# Fitting a nanobody to a DUF6948 domain-containing protein

The surface covered by this nanobody joined a helix to neighbouring strands and loops, mixing exposed acidic side chains with a small nonpolar patch. It belonged to a DUF6948 domain-containing protein from Xanthomonadales, and the sequence may represent just one domain. All structures and outcomes here were computed, and no affinity was measured.

Target sequence: MTAKKTASRPVIVCTEHRGVFFGYADDTSGNTIKLERARMAIRFGTTRGLVELAETGPTSSSKVSARADVDIRKVTAVFEVTPAAVEKWENA

Starting nanobody: QVQLQESGGGLVQAGGSLRLSCAASGNISSIDYMGWYRQAPGKEREFVAAIYSNGRLFYADSVKGRFTISRDNAKNTVYLQMNSLKPEDTAVYYCASDWRSYWGQGTQVTVSS

Structure prediction before any mutation:
């Protein structure tokens, strides 16, 4: 086991069947994206939908999954996540 | 491994200023992001300000216009200039790099009224 320090950047990845995942990726150019420490949005808990999750992050009304490493297939969109939103995702 | 060392915290009167520093050392060639976070007693840690390797800046709404983040690439050091300090800014301030993969130990900022 290596104490890996990642240079990956935070993104939200959307899938064909309405999956929405926050996680860290170093390559978002393909239709399959490897996300580290990913969390799925189970319930958005937002008033402005998915864009709010990327701009300001999950709220007290949101429900997010535990963390897992995942290979996301059938990607439909990738969002940059702001530093403020990252803090909310990490504390959710 | 990356080590982060904060400095510059202390006690200051409301309306005063402080400058925090975060020096990075170790295996730093791939650092893309450095940021400041803070945590007041009994509250969740919150984002304060960040600077990306390409120079892009972000600030929390609560500090815009009062705090300025900057970087000295030659020294691998990020600064947070905090002006017009308020008692609500009292917290332990943490430096983080690589999207929260590396953290400093924190520096206390106390703003008295």
């Amino acid at each position: 086991m290596t104490a890996k320090k990642t240079a990956s950047r935070p993104v939200i990845v959307c899938t064909e069947h309405r999956g929405v995942f926050f996680g860290y990726a170093d390559d978002t150019s393909g239709n399959t994206i490897k996300l580290e420490r990913a969390r799925m949005a189970i319930r958005f808990g937002t008033t402005r939908g998915l864009v709010e999750l990327a701009e300001t992050g999950p709220t007290s009304s949101s429900k997010v999954s535990a963390r897992a490493d995942v290979d996301i297939r059938k990607v439909t969109a990738v969002f940059e996540v702001t530093p403020a939103a990252v803090e909310k995702w990490e504390n959710a | 491994q990356v080590q982060l060392q904060e400095s510059g915290g202390g006690l200051v009167q409301a309306g005063g200023s402080l400058r925090l520093s975060c020096a990075a050392s170790g295996n730093i060639s791939s650092i893309d992001y450095m940021g400041w976070y803070r945590q007041a007693p009994g509250k969740e840690r919150e984002f304060v300000a960040a600077i990306y390797s390409n120079g892009r800046l972000f600030y929390a709404d609560s500090v815009k216009g009062r705090f300025t983040i900057s970087r000295d690439n030659a020294k691998n050091t990020v600064y947070l200039q905090m002006n017009s300090l308020k008692p609500e800014d009292t917290a332990v301030y943490y430096c983080a790099s690589d999207w929260r993969s590396y953290w400093g130990q924190g520096t206390q900022v106390t703003v008295s009224s």

Residues are numbered sequentially along each chain, without an antibody numbering scheme. Every mutation was in the binder, and each candidate was built from, and compared with, the best design so far.

At the start, binder Y33, F47, A50, Y52, F58 and W99 surrounded target P83. Binder R45 and R100 formed salt bridges with target E87, and binder R56 formed one with target E80.

## Candidate 1

With A50G and S101R, the modelled interface improved. In CDR3, S101 had made no steady contact, whereas arginine reached target E36 to form a salt bridge, despite the like charge of nearby target R37. In CDR2, glycine gave up the contact of A50 with target P83. Binder Y52 also lost its packing there, and binder R45 its salt bridge. The new ion pair plausibly outweighed these losses, although neither mutation was tested alone. Both were kept.

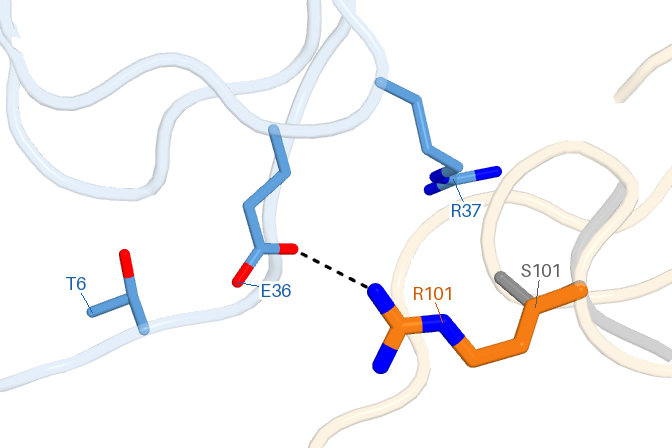
S101R beside target T6, E36 and R37, with the old side chain gray, the new one orange and target residues blue. Throughout, dashed lines are the polar contacts of just the one model drawn; the text follows the consensus of the predictions, so the two can differ.

## Candidate 2

Y33V and R101E were predicted to be strongly deleterious. No reliable binding arrangement emerged. Valine removed the CDR1 ring that had rested against target P83, while glutamate put a negative charge where arginine had paired with target E36. Either could have been responsible.

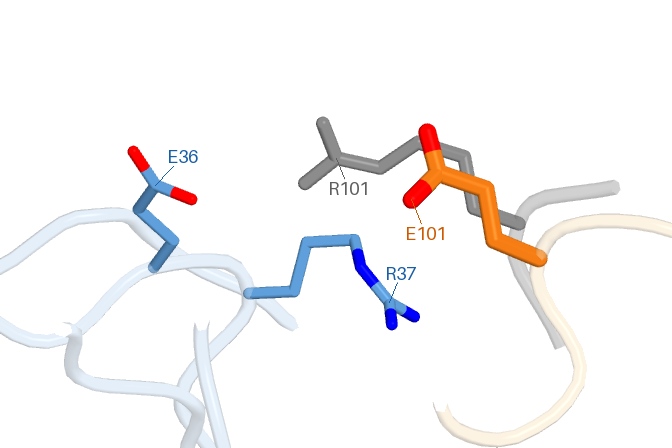
R101E with target E36 and R37.

## Candidate 3

S30T and F58Y were predicted to be neutral. Position 30 in CDR1 stayed peripheral, brushing target A7 and now K5. Tyrosine at 58 lay against target T82 and P83 just as phenylalanine had, suggesting that this CDR2 site had room for a hydroxyl. The pair was not adopted.

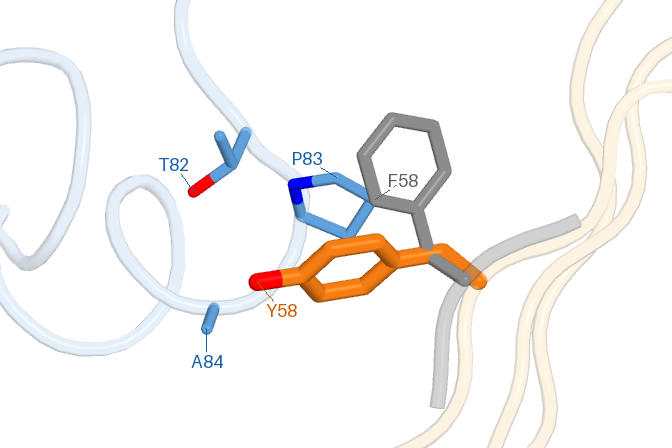
F58Y with target T82, P83 and A84.

## Candidate 4

Predicted affinity increased with D98E and R100N, both in CDR3. Position 98 only grazed the target, at S8 and R37 before and R37 afterwards. Asparagine at 100 kept the contact with target E90 but surrendered the salt bridge to target E87, which binder R45 regained. One arginine may have sufficed for that carboxylate. Both mutations were carried forward.

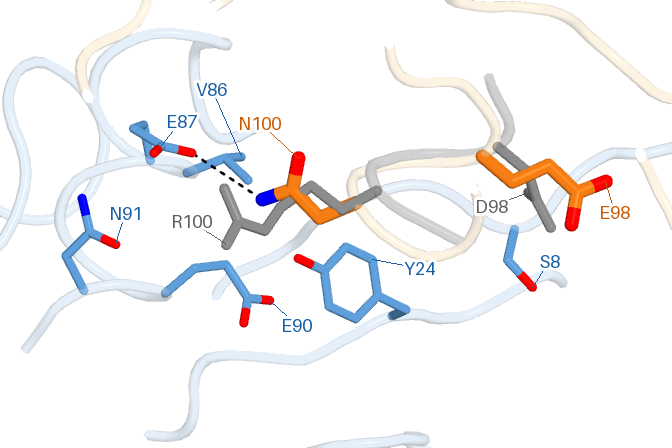
R100N and D98E with target S8, Y24, V86, E87, E90 and N91.

## Candidate 5

The candidate carrying D32N and R56L was far inferior by the score. It could not be placed on the target with confidence. D32 had only skimmed target A7, but R56 had paired with target E80, which leucine cannot do. The missing salt bridge was the likelier cause.

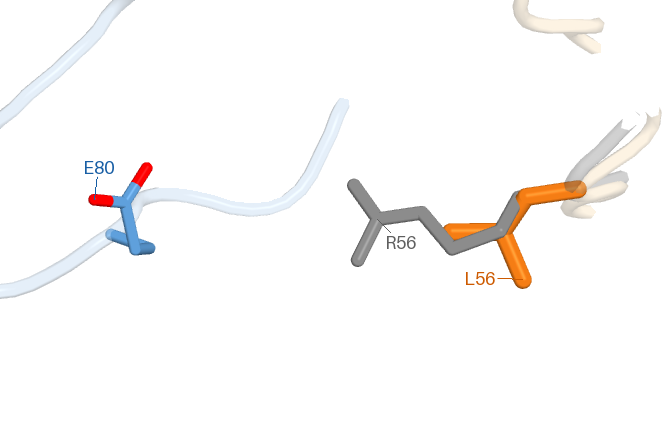
R56L with target E80.

## Candidate 6

After F58A and N100P, the modelled interface deteriorated sharply. Alanine retained only a trace of the ring's packing against target T82 and P83, and proline, which restricts the backbone, lost the contact with target E90. The binder shifted: its W99 left target P83 and V86 for S8 and R9, and its R101 paired with target E87. These new contacts evidently did not compensate.

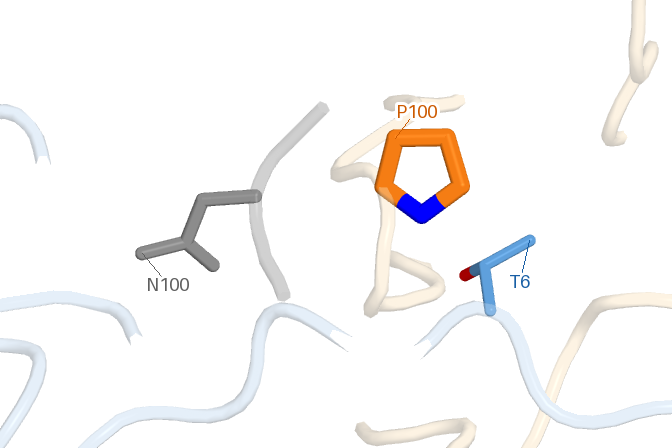
N100P with target T6, the old binder laid onto the new pose.

## Candidate 7

F58D and W99F were predicted to be highly deleterious. The model found no dependable fit. W99 had spanned target P10, Y24, P83 and V86, with a backbone hydrogen bond to target R37, and phenylalanine offered less surface to cover that patch. Aspartate at 58 meanwhile replaced a ring with a charge beside nonpolar target P83.

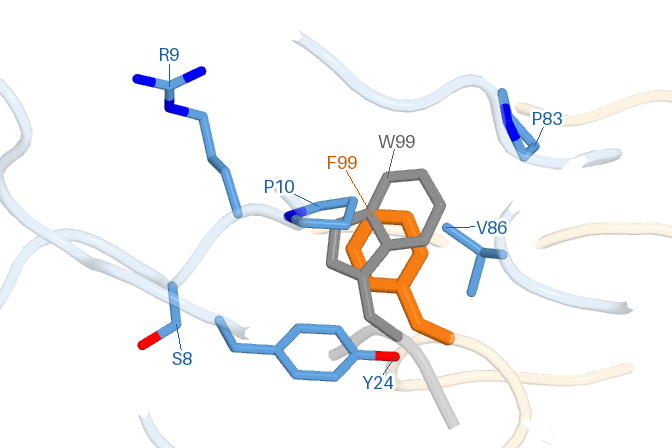
W99F with target S8, R9, P10, Y24, P83 and V86.

## Candidate 8

With S30T and N100Y, the nanobody was predicted to bind more tightly. Asparagine had rested against target E90 alone; tyrosine lay along V86, E87 and E90 of the target helix and hydrogen-bonded to E87. Binder W99 also gained a hydrogen bond to the backbone of target S8. Position 30 still only grazed target A7, and S30T had been part of a neutral pair, so tyrosine was the probable contributor. This became the best design so far.

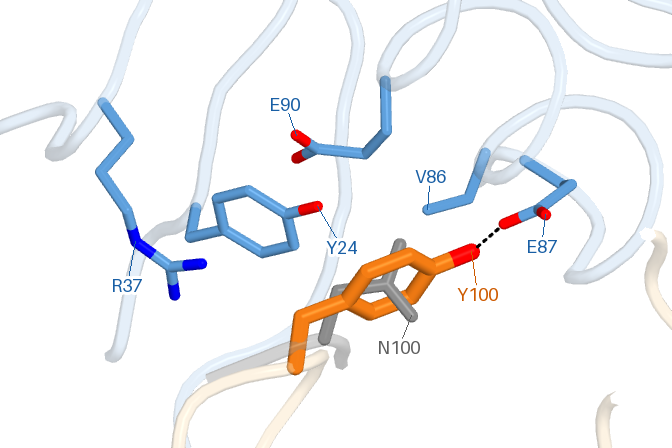
N100Y with target Y24, R37, V86, E87 and E90.

## Candidate 9

Predicted affinity decreased when E98D and R101S restored two starting residues. Position 98 remained in light contact with target R37. Serine at 101 merely brushed the same residue and could not replace the salt bridge to target E36, and binder W99 lost its bond to target S8. Together with candidate 1, this supported a role for R101.

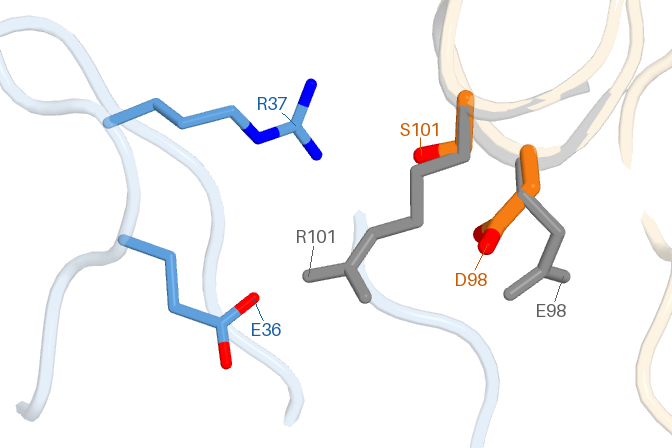
R101S and E98D with target E36 and R37.

## Candidate 10

Y33I and Y52H left the design far inferior by the score. Its position on the target became uncertain. Y33 had pressed against target P83, whereas Y52 had only grazed it. Branched isoleucine probably could not reproduce the flat face of Y33, though histidine may also have contributed.

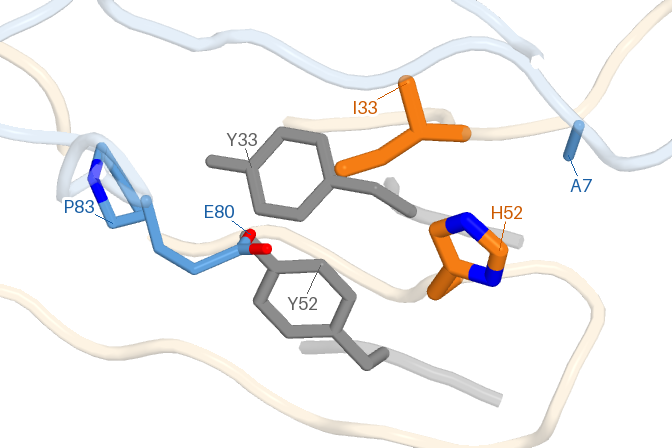
Y52H and Y33I with target A7, E80 and P83.

## Candidate 11

T30I and Y33V caused a large fall in predicted affinity. Neither new residue made steady contact, so both the light touch on target A7 and the packing against target P83 disappeared. Binder R101 gained contact with target R37, but framework Y37 and R45 lost their interactions with target E87, and framework F47 left target A84. The ring at 33 may therefore have helped seat the framework against the helix.

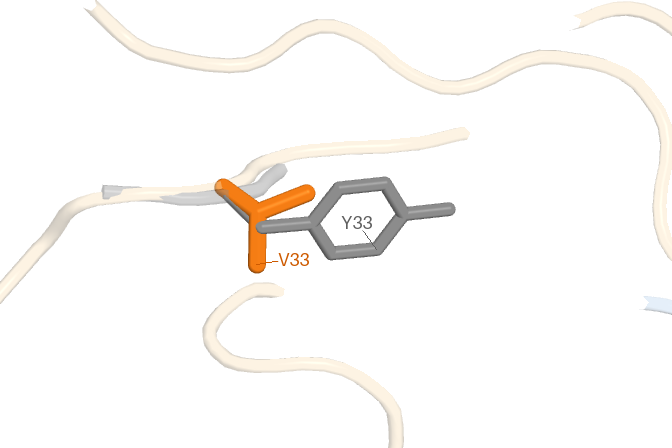
Y33V, with the old binder laid onto the new pose and no target residue close enough to draw.

## Candidate 12

The modelled interface deteriorated greatly with Y52W and F58L. Tryptophan made fuller contact with target P83, while leucine kept P83 but lost target T82. Binder Y33 no longer packed against that proline, binder Y37 left target E87, and binder R45 lost its backbone hydrogen bond to target N91. Added bulk at 52 may have crowded its neighbours, or leucine may have covered too little.

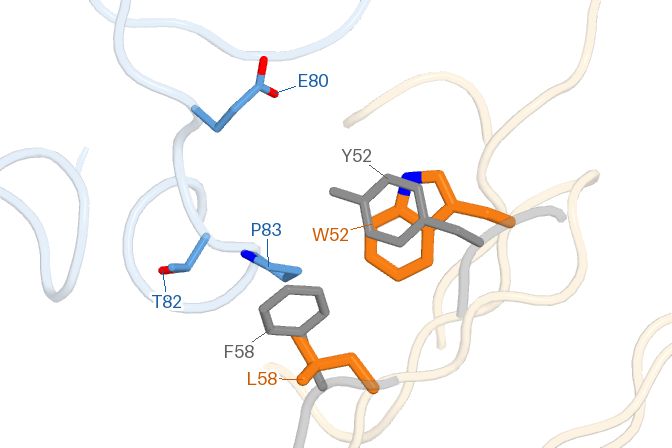
F58L and Y52W with target E80, T82 and P83.

## Candidate 13

D32Y and W99Q were predicted to be severely deleterious. No credible complex was obtained. Glutamine can donate a hydrogen bond, as W99 did to target S8, but lacks a broad ring to cover target P10, Y24, P83 and V86. This seemed a greater loss than the faint contact of D32 with target A7.

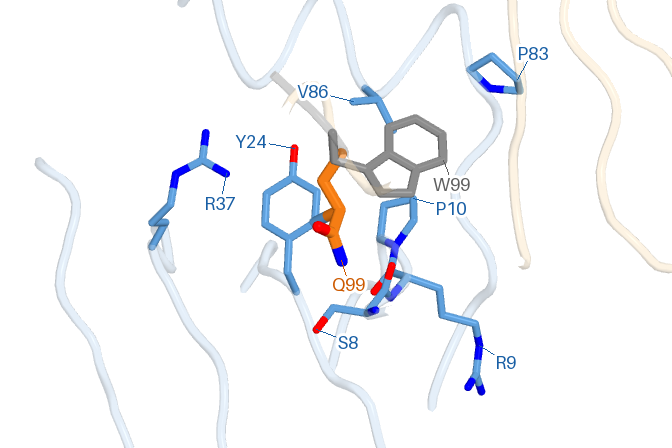
W99Q with target S8, R9, P10, Y24, R37, P83 and V86.

## Candidate 14

With T30Y and F58T, the nanobody was predicted to bind much more weakly. Tyrosine traded a glancing contact with target A7 for packing against target K5. Threonine, like leucine before it, reached target P83 but not T82. Binder Y37 and F47 lost target E87, and W99 its bond to target S8. A ring at 58 again appeared hard to replace.

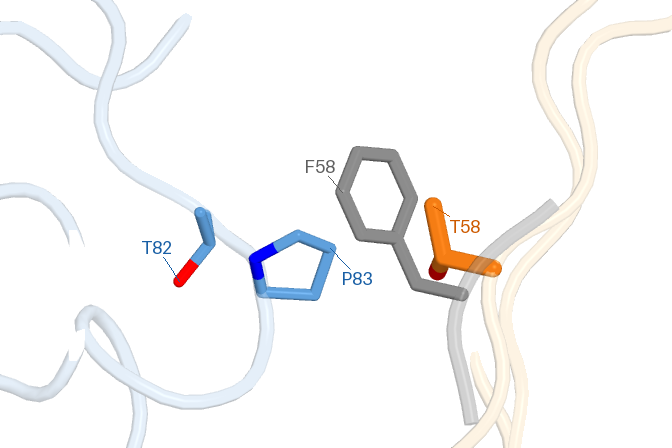
F58T with target T82 and P83.

## Candidate 15

Predicted affinity dropped steeply with W99L and Y100M. The binder had no convincing placement. Both replacements were hydrophobic, but they removed the rings covering the target's nonpolar patch and helix, along with the side-chain hydrogen bond donors facing target S8 and E87. Hydrophobicity alone was apparently insufficient.

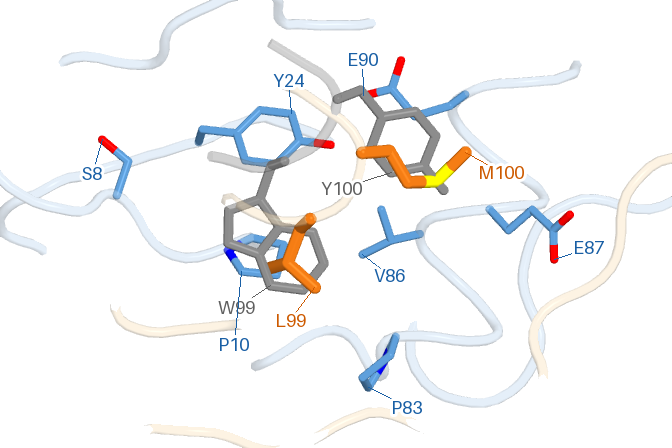
W99L and Y100M with target S8, P10, Y24, P83, V86, E87 and E90.

## Candidate 16

Y33P and Y100R made the design much inferior by the score. Proline abandoned target P83 and only brushed target S8. Arginine kept target E90, lost V86 and formed a salt bridge with E87, while binder R45 lost its links to target E87 and N91. New contacts from binder D32 and E98 to target A7 and K5, respectively, did not compensate. Earlier designs had accommodated R100, making Y33P the stronger suspect.

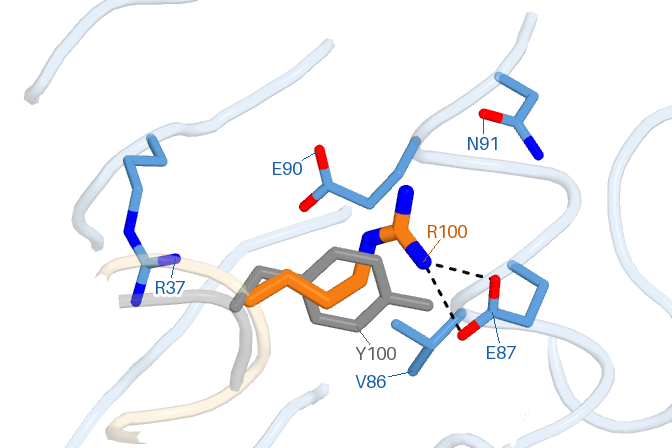
Y100R with target R37, V86, E87, E90 and N91.

## Candidate 17

Y33F and Y100E left predicted affinity essentially unchanged. Phenylalanine preserved the packing against target P83, suggesting that the ring mattered more than the hydroxyl. Glutamate lost target V86 and the hydrogen bond to E87, yet still lay against target E87 and E90 despite their like charge. New contacts from binder E98 and R101 to target R37 may have offset this, but the contacts did not fully explain the tolerance. Neither mutation was kept.

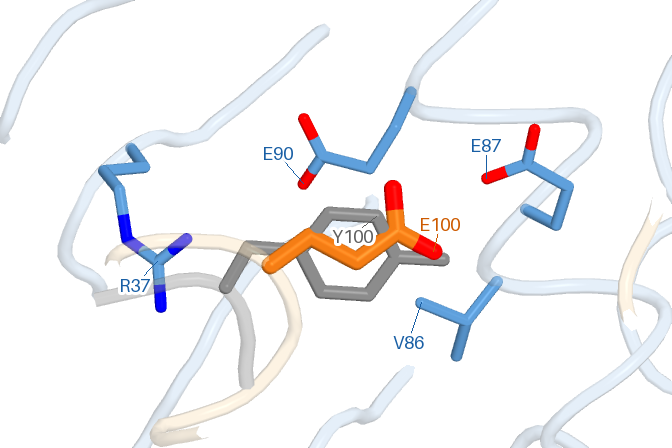
Y100E with target R37, V86, E87 and E90.

## Candidate 18

The modelled interface deteriorated markedly with T30R and Y52L. Arginine left target A7 and grazed target K4 and K5, both positive like itself, while leucine lost the slight contact with target P83. Binder F58 left target T82, and the backbone hydrogen bonds from binder R45 to target N91 and binder W99 to target R37 disappeared. Y52 may have supported its neighbours, though the direct contacts explained little of so large a decline.

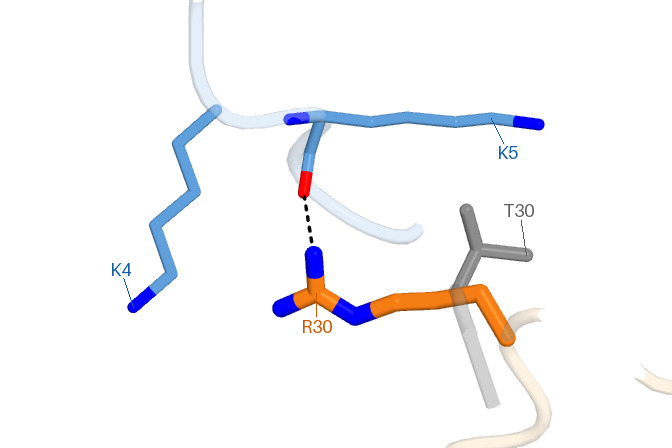
T30R with target K4 and K5.

## What the predictions favor

Candidate 8 was the best design overall, carrying S30T, A50G, D98E, R100Y and S101R relative to the start. It was far superior to the starting nanobody by the score, and its interface was predicted with moderate confidence.

Final nanobody: QVQLQESGGGLVQAGGSLRLSCAASGNISTIDYMGWYRQAPGKEREFVAGIYSNGRLFYADSVKGRFTISRDNAKNTVYLQMNSLKPEDTAVYYCASEWYRYWGQGTQVTVSS

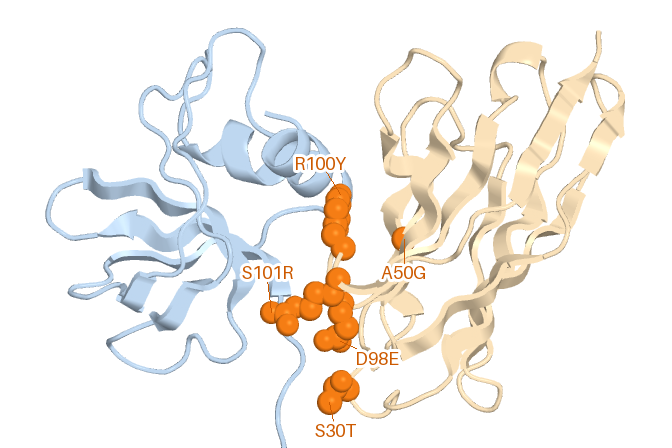
The final complex, with the target pale blue, the binder pale orange and side chains that differ from the start as orange spheres.

The predictions favored aromatic side chains around target P83: tyrosine or phenylalanine at binder positions 33 and 58, and tryptophan at 99, extending across target P10, Y24 and V86. Framework Y37 and F47, never mutated, lay against the same helix. Around this core, binder R45, R56 and R101 paired with target E87, E80 and E36, respectively. Tyrosine at binder position 100 covered the helix well, although that site accepted varied chemistry.

The changes to avoid were loss of the ring at binder position 33 or 58, replacement of W99 or Y52, loss of the positive charge at 56 or 101, and proline at 100. Each accompanied a poorer prediction, always alongside a second mutation, so the repeated patterns at 33, 58 and 99 offered the firmest guidance.